The starting design is a nanobody modelled against a bacterial DUF4259 domain-containing protein.

Target sequence: MGAWGTGNFENDEACDWLYEFGEQPTRGFLEKTLDAVYEDEYLESNIAVEVLAAIETIALIMGNSKENPPGLEDIDIDFETIKNSFDKALFDKAIKSINRILDKNDNELYELWEGDEDWENVVLDLRKRINELMNQN

Starting nanobody: DVQLVESGGGVVQPGGSLRLSCVASGYSISYASSGWYRQAPGKEREKVAHISLSGKTYYADSAKGRFTISRDESKNTVYLQMNSLRPEDTAAYYCRAAFQGSLPIYWGQGTLVTVSS

Co-folded model of the target and the binder:
């Protein structure tokens, strides 16, 4: 299992998560993924990576993704149905999850990427894109 | 080549103790965060304990007070001391390592722990 870049889908964990999401592509699956960010005191890197993948998927469903995840074309997702279930509460949860991932304390992924401006900028850009979605009328 | 080799598993009675070892090769454990996970038959793999790059330790609720993760950099080895073992601790135990940078997560092949009631 590996990573080949700093993008939210440039690693095996994120791509495996996307395949699992494709088997049950629901808002509930997305929320369950995001909820994992607060299950334990220590945020493990695989959890953080899956959360970032889920949030990028939210952005993709809303037409605001900067990534083209491998294998997405093989998944039969009804984007309009899922998109209609999205609301401010989901976007707010996504922002809170991103903020946890950017917090250096008790955070494996941050520690593994510490000092890498490219990774931090990818996560900050995702936060910006979700904020834009949340602020649209 | 990166390898993680677990040992120290076995059969023990409830209340007993075991020490698991994870010997790393191909890298220095000083540059990785390390953890122990377990998987009981028919269940999902779950976290047991973790030691960060800085040496801070973390435990699942089921392990707190009974298990201790540690490392010995001179032997390039991560340990899990398991005390007061219970039948529900029966599982295959896996060592996990994650490295700084754009690093893959590495897993060992597992060592079996059986706590007979």
């Amino acid at each position: 299992m590996g990573a080949w870049g700093t993008g939210n889908f440039e690693n095996d964990e994120a791509c495996d998560w996307l395949y699992e999401f494709g088997e049950q592509p629901t808002r509930g699956f997305l929320e369950k993924t995001l909820d994992a960010v607060y299950e334990d005191e220590y945020l493990e890197s695989n959890i953080a990576v899956e959360v970032l993948a889920a949030i990028e998927t939210i952005a993709l469903i809303m037409g605001n993704s900067k990534e083209n995840p491998p294998g997405l074309e093989d998944i039969d997702i009804d984007f309009e149905t899922i998109k209609n279930s999205f609301d401010k509460a989901l976007f707010d949860k996504a922002i809170k999850s991103i903020n946890r991932i950017l917090d250096k304390n008790d955070n494996e992924l941050y520690e593994l990427w510490e000092g890498d401006e490219d990774w931090e900028n990818v996560v900050l850009d995702l936060r910006k894109r979700i904020n834009e979605l949340m602020n649209q009328n | 080549d990166v390898q993680l080799v677990e040992s120290g598993g076995g059969v023990v009675q409830p209340g007993g103790s075991l020490r698991l070892s994870c010997v790393a090769s191909g890298y220095s454990i000083s540059y990785a965060s390390s953890g122990w996970y377990r998987q009981a038959p028919g269940k999902e793999r779950e976290k047991v304990a973790h030691i960060s790059l800085s040496g801070k330790t973390y435990y699942a609720d089921s392990a707190k007070g009974r298990f201790t993760i540690s490392r010995d950099e001179s032997k390039n080895t991560v340990y899990l001391q398991m005390n007061s073992l219970r039948p529900e601790d029966t599982a295959a135990y896996y060592c996990r390592a994650a490295f700084q940078g754009s690093l893959p997560i590495y897993w060992g092949q597992g060592t079996l722990v059986t706590v007979s009631s």

Residues are numbered sequentially along each chain, without an antibody numbering scheme. The nanobody sits on an acidic surface. Its framework residues Y37 and K47 meet target E44, its CDR2 lies across target Y42, D106 and E111, and its CDR3 reaches the target's N-terminus, L112 and W113. All structures and effects here are computed predictions, with no laboratory measurement behind them. Each candidate carries one or more replacements in the nanobody and is compared with the parent, the best design so far.

The first candidate combines S33→N, R96→M and S102→T, and is expected to be a much weaker binder. In the parent, S33 of CDR1 hydrogen-bonds to target E108. In CDR3, R96 forms a salt bridge with that same glutamate and hydrogen-bonds to target S45 and N46, while S102 rests on target W113. The candidate has no reliable pose, and with the changes made together we cannot assign blame.

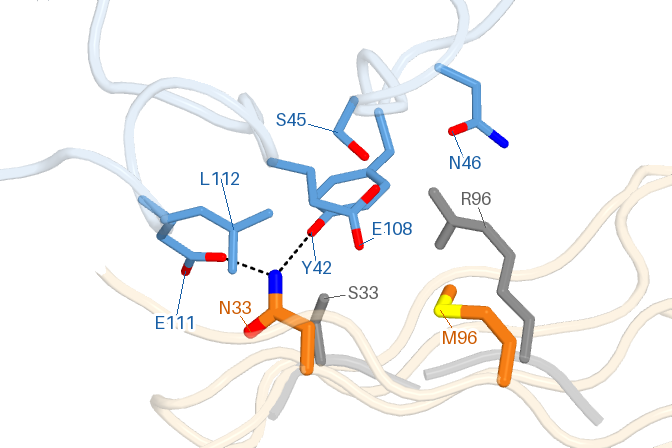
S33→N and R96→M near target S45, N46 and E108, with old side chains in gray, new ones in orange and target residues in blue. Here and below, any dashes link polar atoms that lie close in one sampled model; some don't hold up in repeat predictions, and the text doesn't count them.

R96→A alone is predicted to be severely damaging. Alanine has neither the charge to pair with target E108 nor the reach and donors to bond with S45 and N46, and again no dependable pose emerges. Arginine thus appears to anchor the interface, and its loss could suffice to explain the previous result.

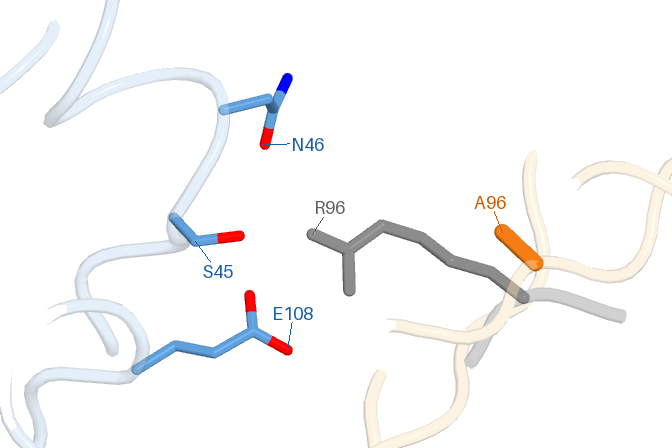
R96→A beside target S45, N46 and E108.

S102→V is predicted to be tolerated, with no real gain. The serine's packing on target W113 gives way to a faint touch between valine and target A3, suggesting that neither the hydroxyl nor that packing is essential.

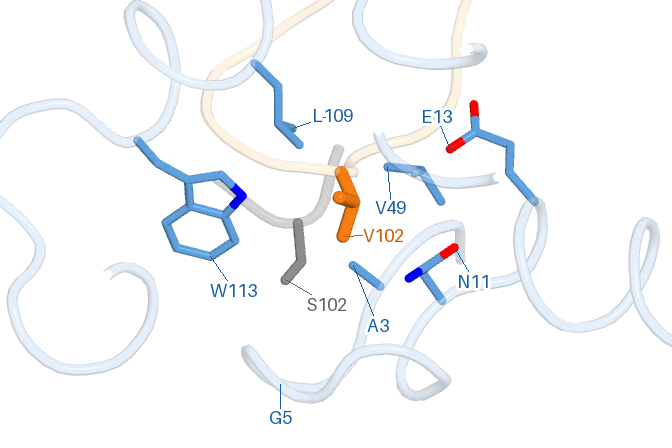
S102→V near target A3 and W113, with the old binder laid onto the new pose.

With S102→T, predicted binding stays about the same. Threonine keeps a hydroxyl and lies against target W113 as serine does, so this replacement is an unlikely culprit in the first candidate. The starting design remains the parent.

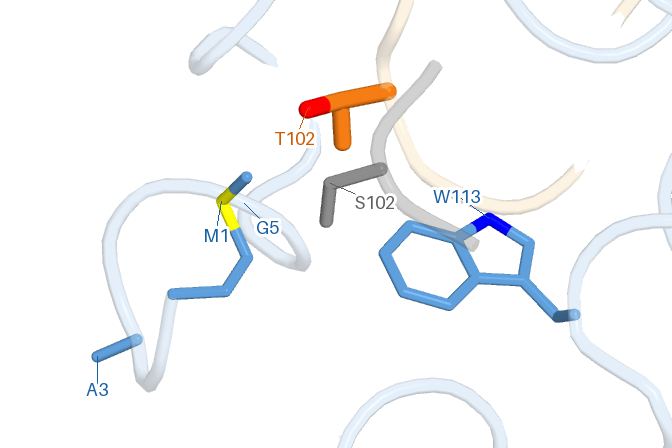
S102→T with target M1, A3, G5 and W113.

Q100→A, also in CDR3, is expected to help. Glutamine only grazes target E111 and L112, and alanine only grazes L112. Elsewhere, nanobody H50 loses a hydrogen bond to target E108. These contacts do not explain the gain, though a long side chain doing little work may simply be dispensable. This candidate becomes the parent.

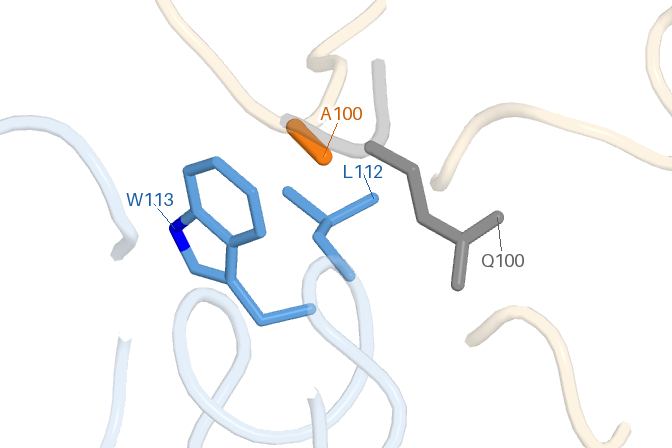
Q100→A near target L112 and W113, with the old binder laid onto the new pose.

In CDR2, Y58→L is predicted to diminish binding. Tyrosine packs against target Y42 and D106 and hydrogen-bonds to the aspartate. Leucine retains the packing and also meets target E41, while nanobody A98 settles against target E108. Leucine cannot make the hydrogen bond, however, and the added packing apparently does not compensate.

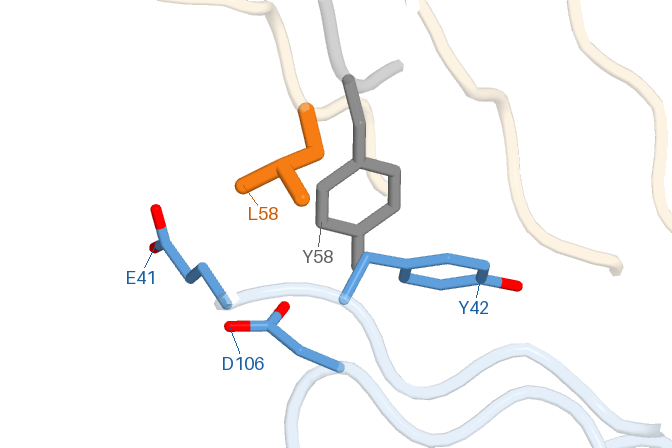
Y58→L among target E41, Y42 and D106.

Y58→S is expected to hurt badly, and no convincing pose remains. Serine has a hydroxyl but is probably too short to reach target D106 or cover Y42. Together, the two replacements suggest that tyrosine supplies both bulk and a well-placed polar tip, so Y58 stays.

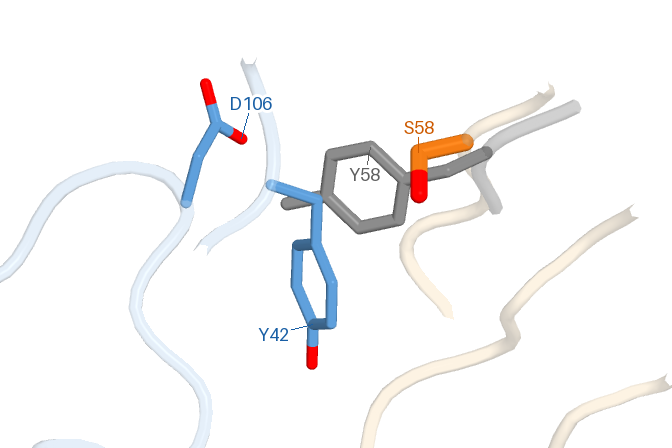
Y58→S next to target Y42 and D106.

The candidate with F99→M is predicted to bind more tightly. Both side chains at this CDR3 position merely brush target L112, but nanobody L103 now packs against that leucine. Flexible methionine may let the loop settle better than a rigid ring does. M99 is carried forward.

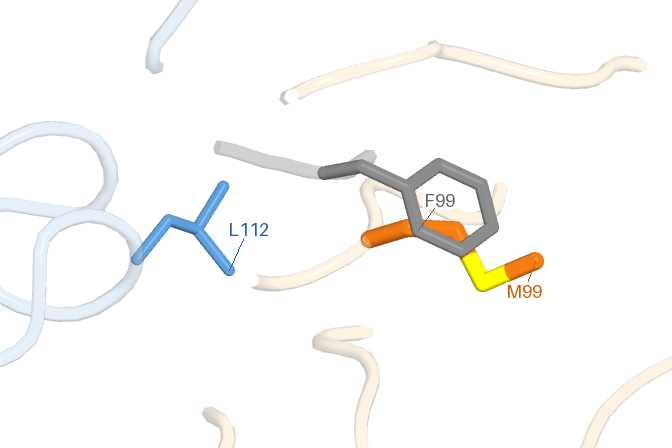
F99→M near target L112.

S52→I is predicted to diminish binding sharply. Serine in CDR2 sits against target Y42, whereas the isoleucine candidate cannot be placed with confidence. A bulky, branched side chain plausibly does not fit there, and the parent keeps its serine.

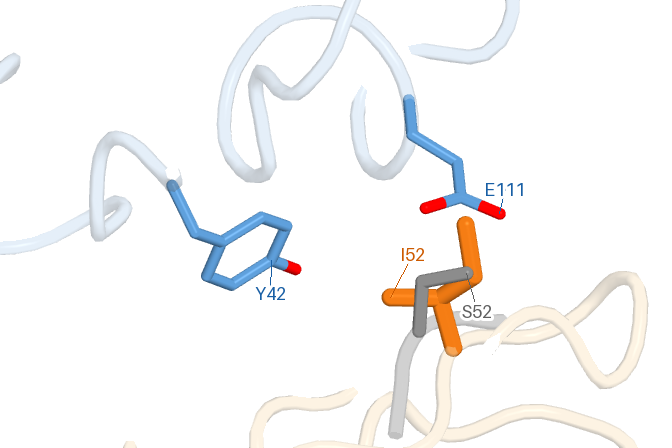
S52→I with target Y42 and E111.

P104→A in CDR3 is predicted to boost binding greatly. Proline and alanine both make only glancing contact with target M1 and G2, so direct contacts offer no explanation. Proline restricts the backbone and lacks an amide hydrogen, and removing it may free the loop to fit better. This candidate is the new parent.

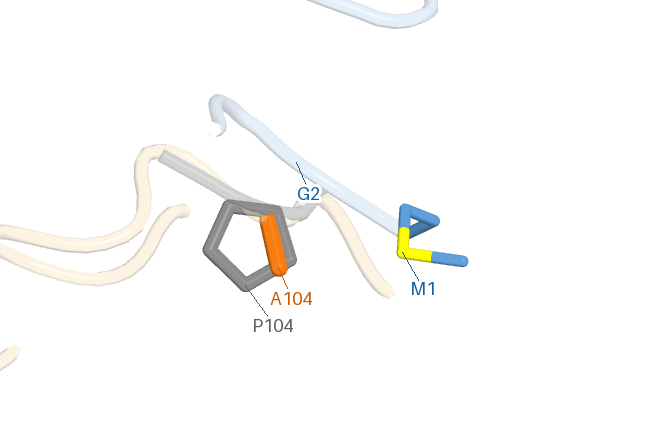
P104→A beside target M1 and G2.

A100→W is expected to give a weaker binder. In the current parent, alanine packs on target E114. Tryptophan keeps that contact, hydrogen-bonds to E114 and also leans on L112. Meanwhile, nanobody H50 loses its packing and hydrogen bond with target E44 and bonds to Y42 instead. The large ring may gain local contacts at the cost of the wider fit, which agrees with alanine also outperforming glutamine here.

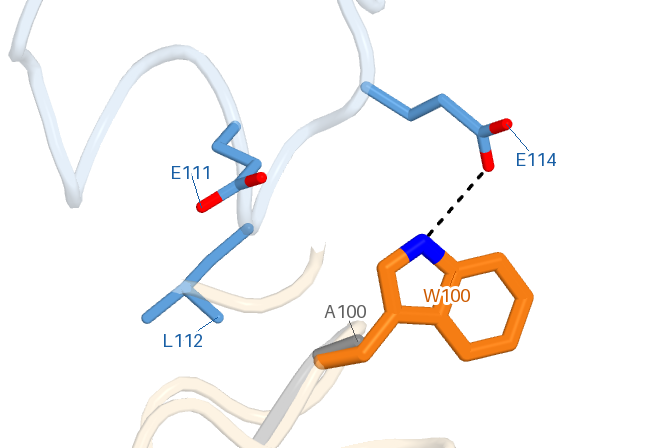
A100→W near target E111, L112 and E114.

L103→A is expected to hurt. This CDR3 leucine nestles among target A3, L109, L112 and W113, a nonpolar patch on an acidic face, and alanine reaches only W113. Nanobody A100 also leaves target E114, and S102 loses a backbone hydrogen bond to target A3, although R96 regains its bond to S45. Leucine seems both to fill the patch and to steady the loop.

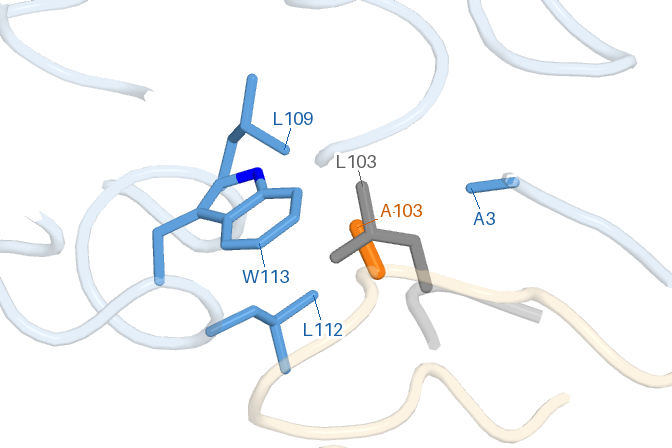
L103→A among target A3, L109, L112 and W113.

With A98→I, the nanobody is predicted to bind more weakly. Alanine in CDR3 lightly touches target S45, E108 and L112, whereas isoleucine packs properly on L112. But nanobody Y37 loses its packing on target E44, H50 its hydrogen bond to E44, and R96 its bond to N46. The extra bulk probably nudges these partners apart, and A98 is kept.

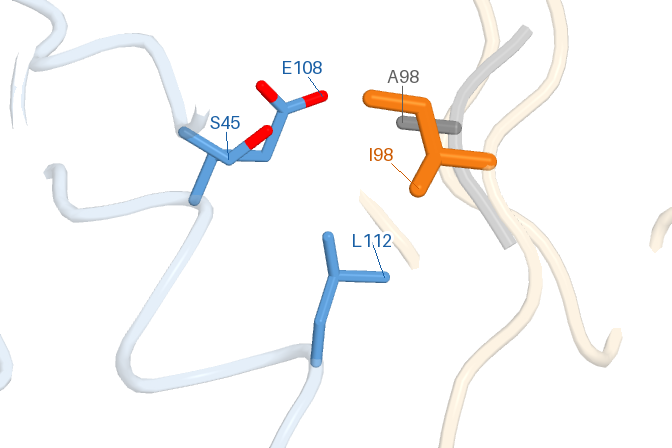
A98→I with target S45, E108 and L112.

H50→Y in CDR2 is predicted to be roughly neutral. Like histidine, tyrosine packs on target Y42 and E44 and hydrogen-bonds to E44. One polar ring stands in for another, and the parent is unchanged.

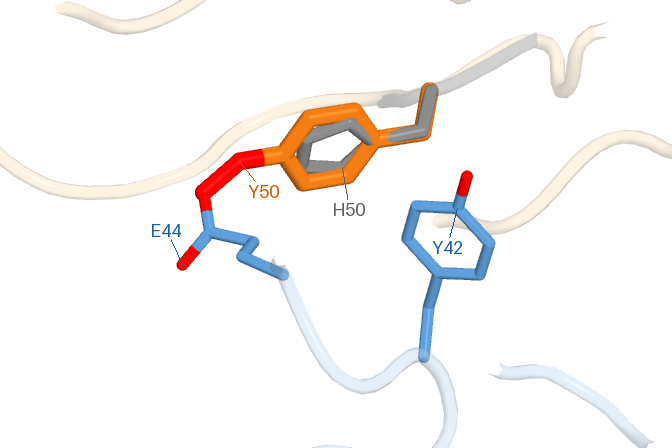
H50→Y beside target Y42 and E44.

Together, Y31→R, H50→V and S102→N are predicted to be advantageous. In CDR1, Y31 has no stable contact with the target, but arginine forms a salt bridge with target E114. V50 keeps the packing on target Y42 and gives up the contacts with E44, while nanobody K47 gains a hydrogen bond to the Y42 backbone. N102 preserves the backbone hydrogen bond to target A3. The new charge pair is an attractive explanation, but no replacement is tested alone, so the credit belongs to the set, which is kept.

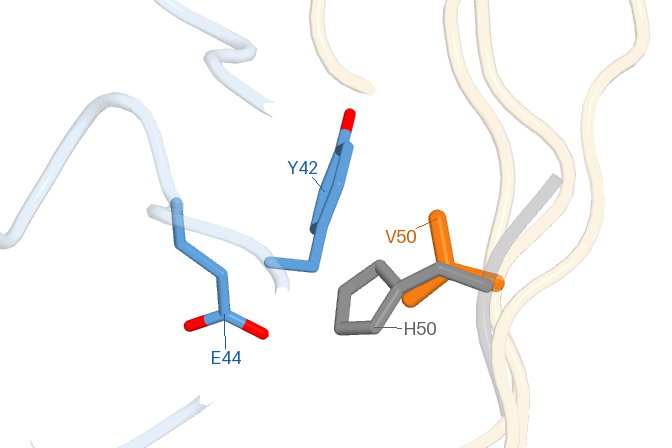
H50→V beside target Y42 and E44.

That candidate is the best overall and is expected to be a much stronger binder than the start, with a confidently predicted interface. It carries Y31→R, H50→V, F99→M, Q100→A, S102→N and P104→A.

Final nanobody: DVQLVESGGGVVQPGGSLRLSCVASGYSISRASSGWYRQAPGKEREKVAVISLSGKTYYADSAKGRFTISRDESKNTVYLQMNSLRPEDTAAYYCRAAMAGNLAIYWGQGTLVTVSS

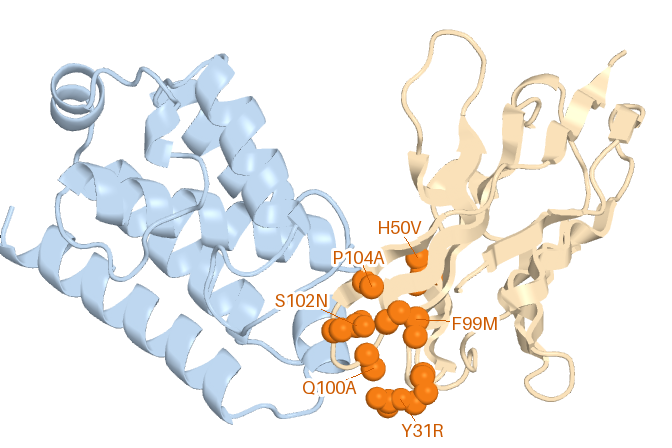
The final complex, with the target in pale blue, the nanobody in pale orange and the side chains that differ from the start as orange spheres.

For this target, the predictions favor positive charges facing the acidic surface, with a few well-fitted larger side chains between them. Nanobody R96 at target E108 has the clearest support, while K47 at D40 and E44, K56 at D106 and R31 at E114 follow the same pattern without individual tests. Position 58 does best with a tyrosine that covers target Y42 and bonds to D106, and position 103 with a leucine that fills the patch around target L109, L112 and W113. Small residues are favored at nanobody positions 52, 98 and 100, methionine over phenylalanine at 99, and alanine over proline at 104, while 50 and 102 accept some variety. The predictions argue against removing R96, shrinking Y58 or L103, and adding bulk that wins a local contact while disturbing the rest of the interface.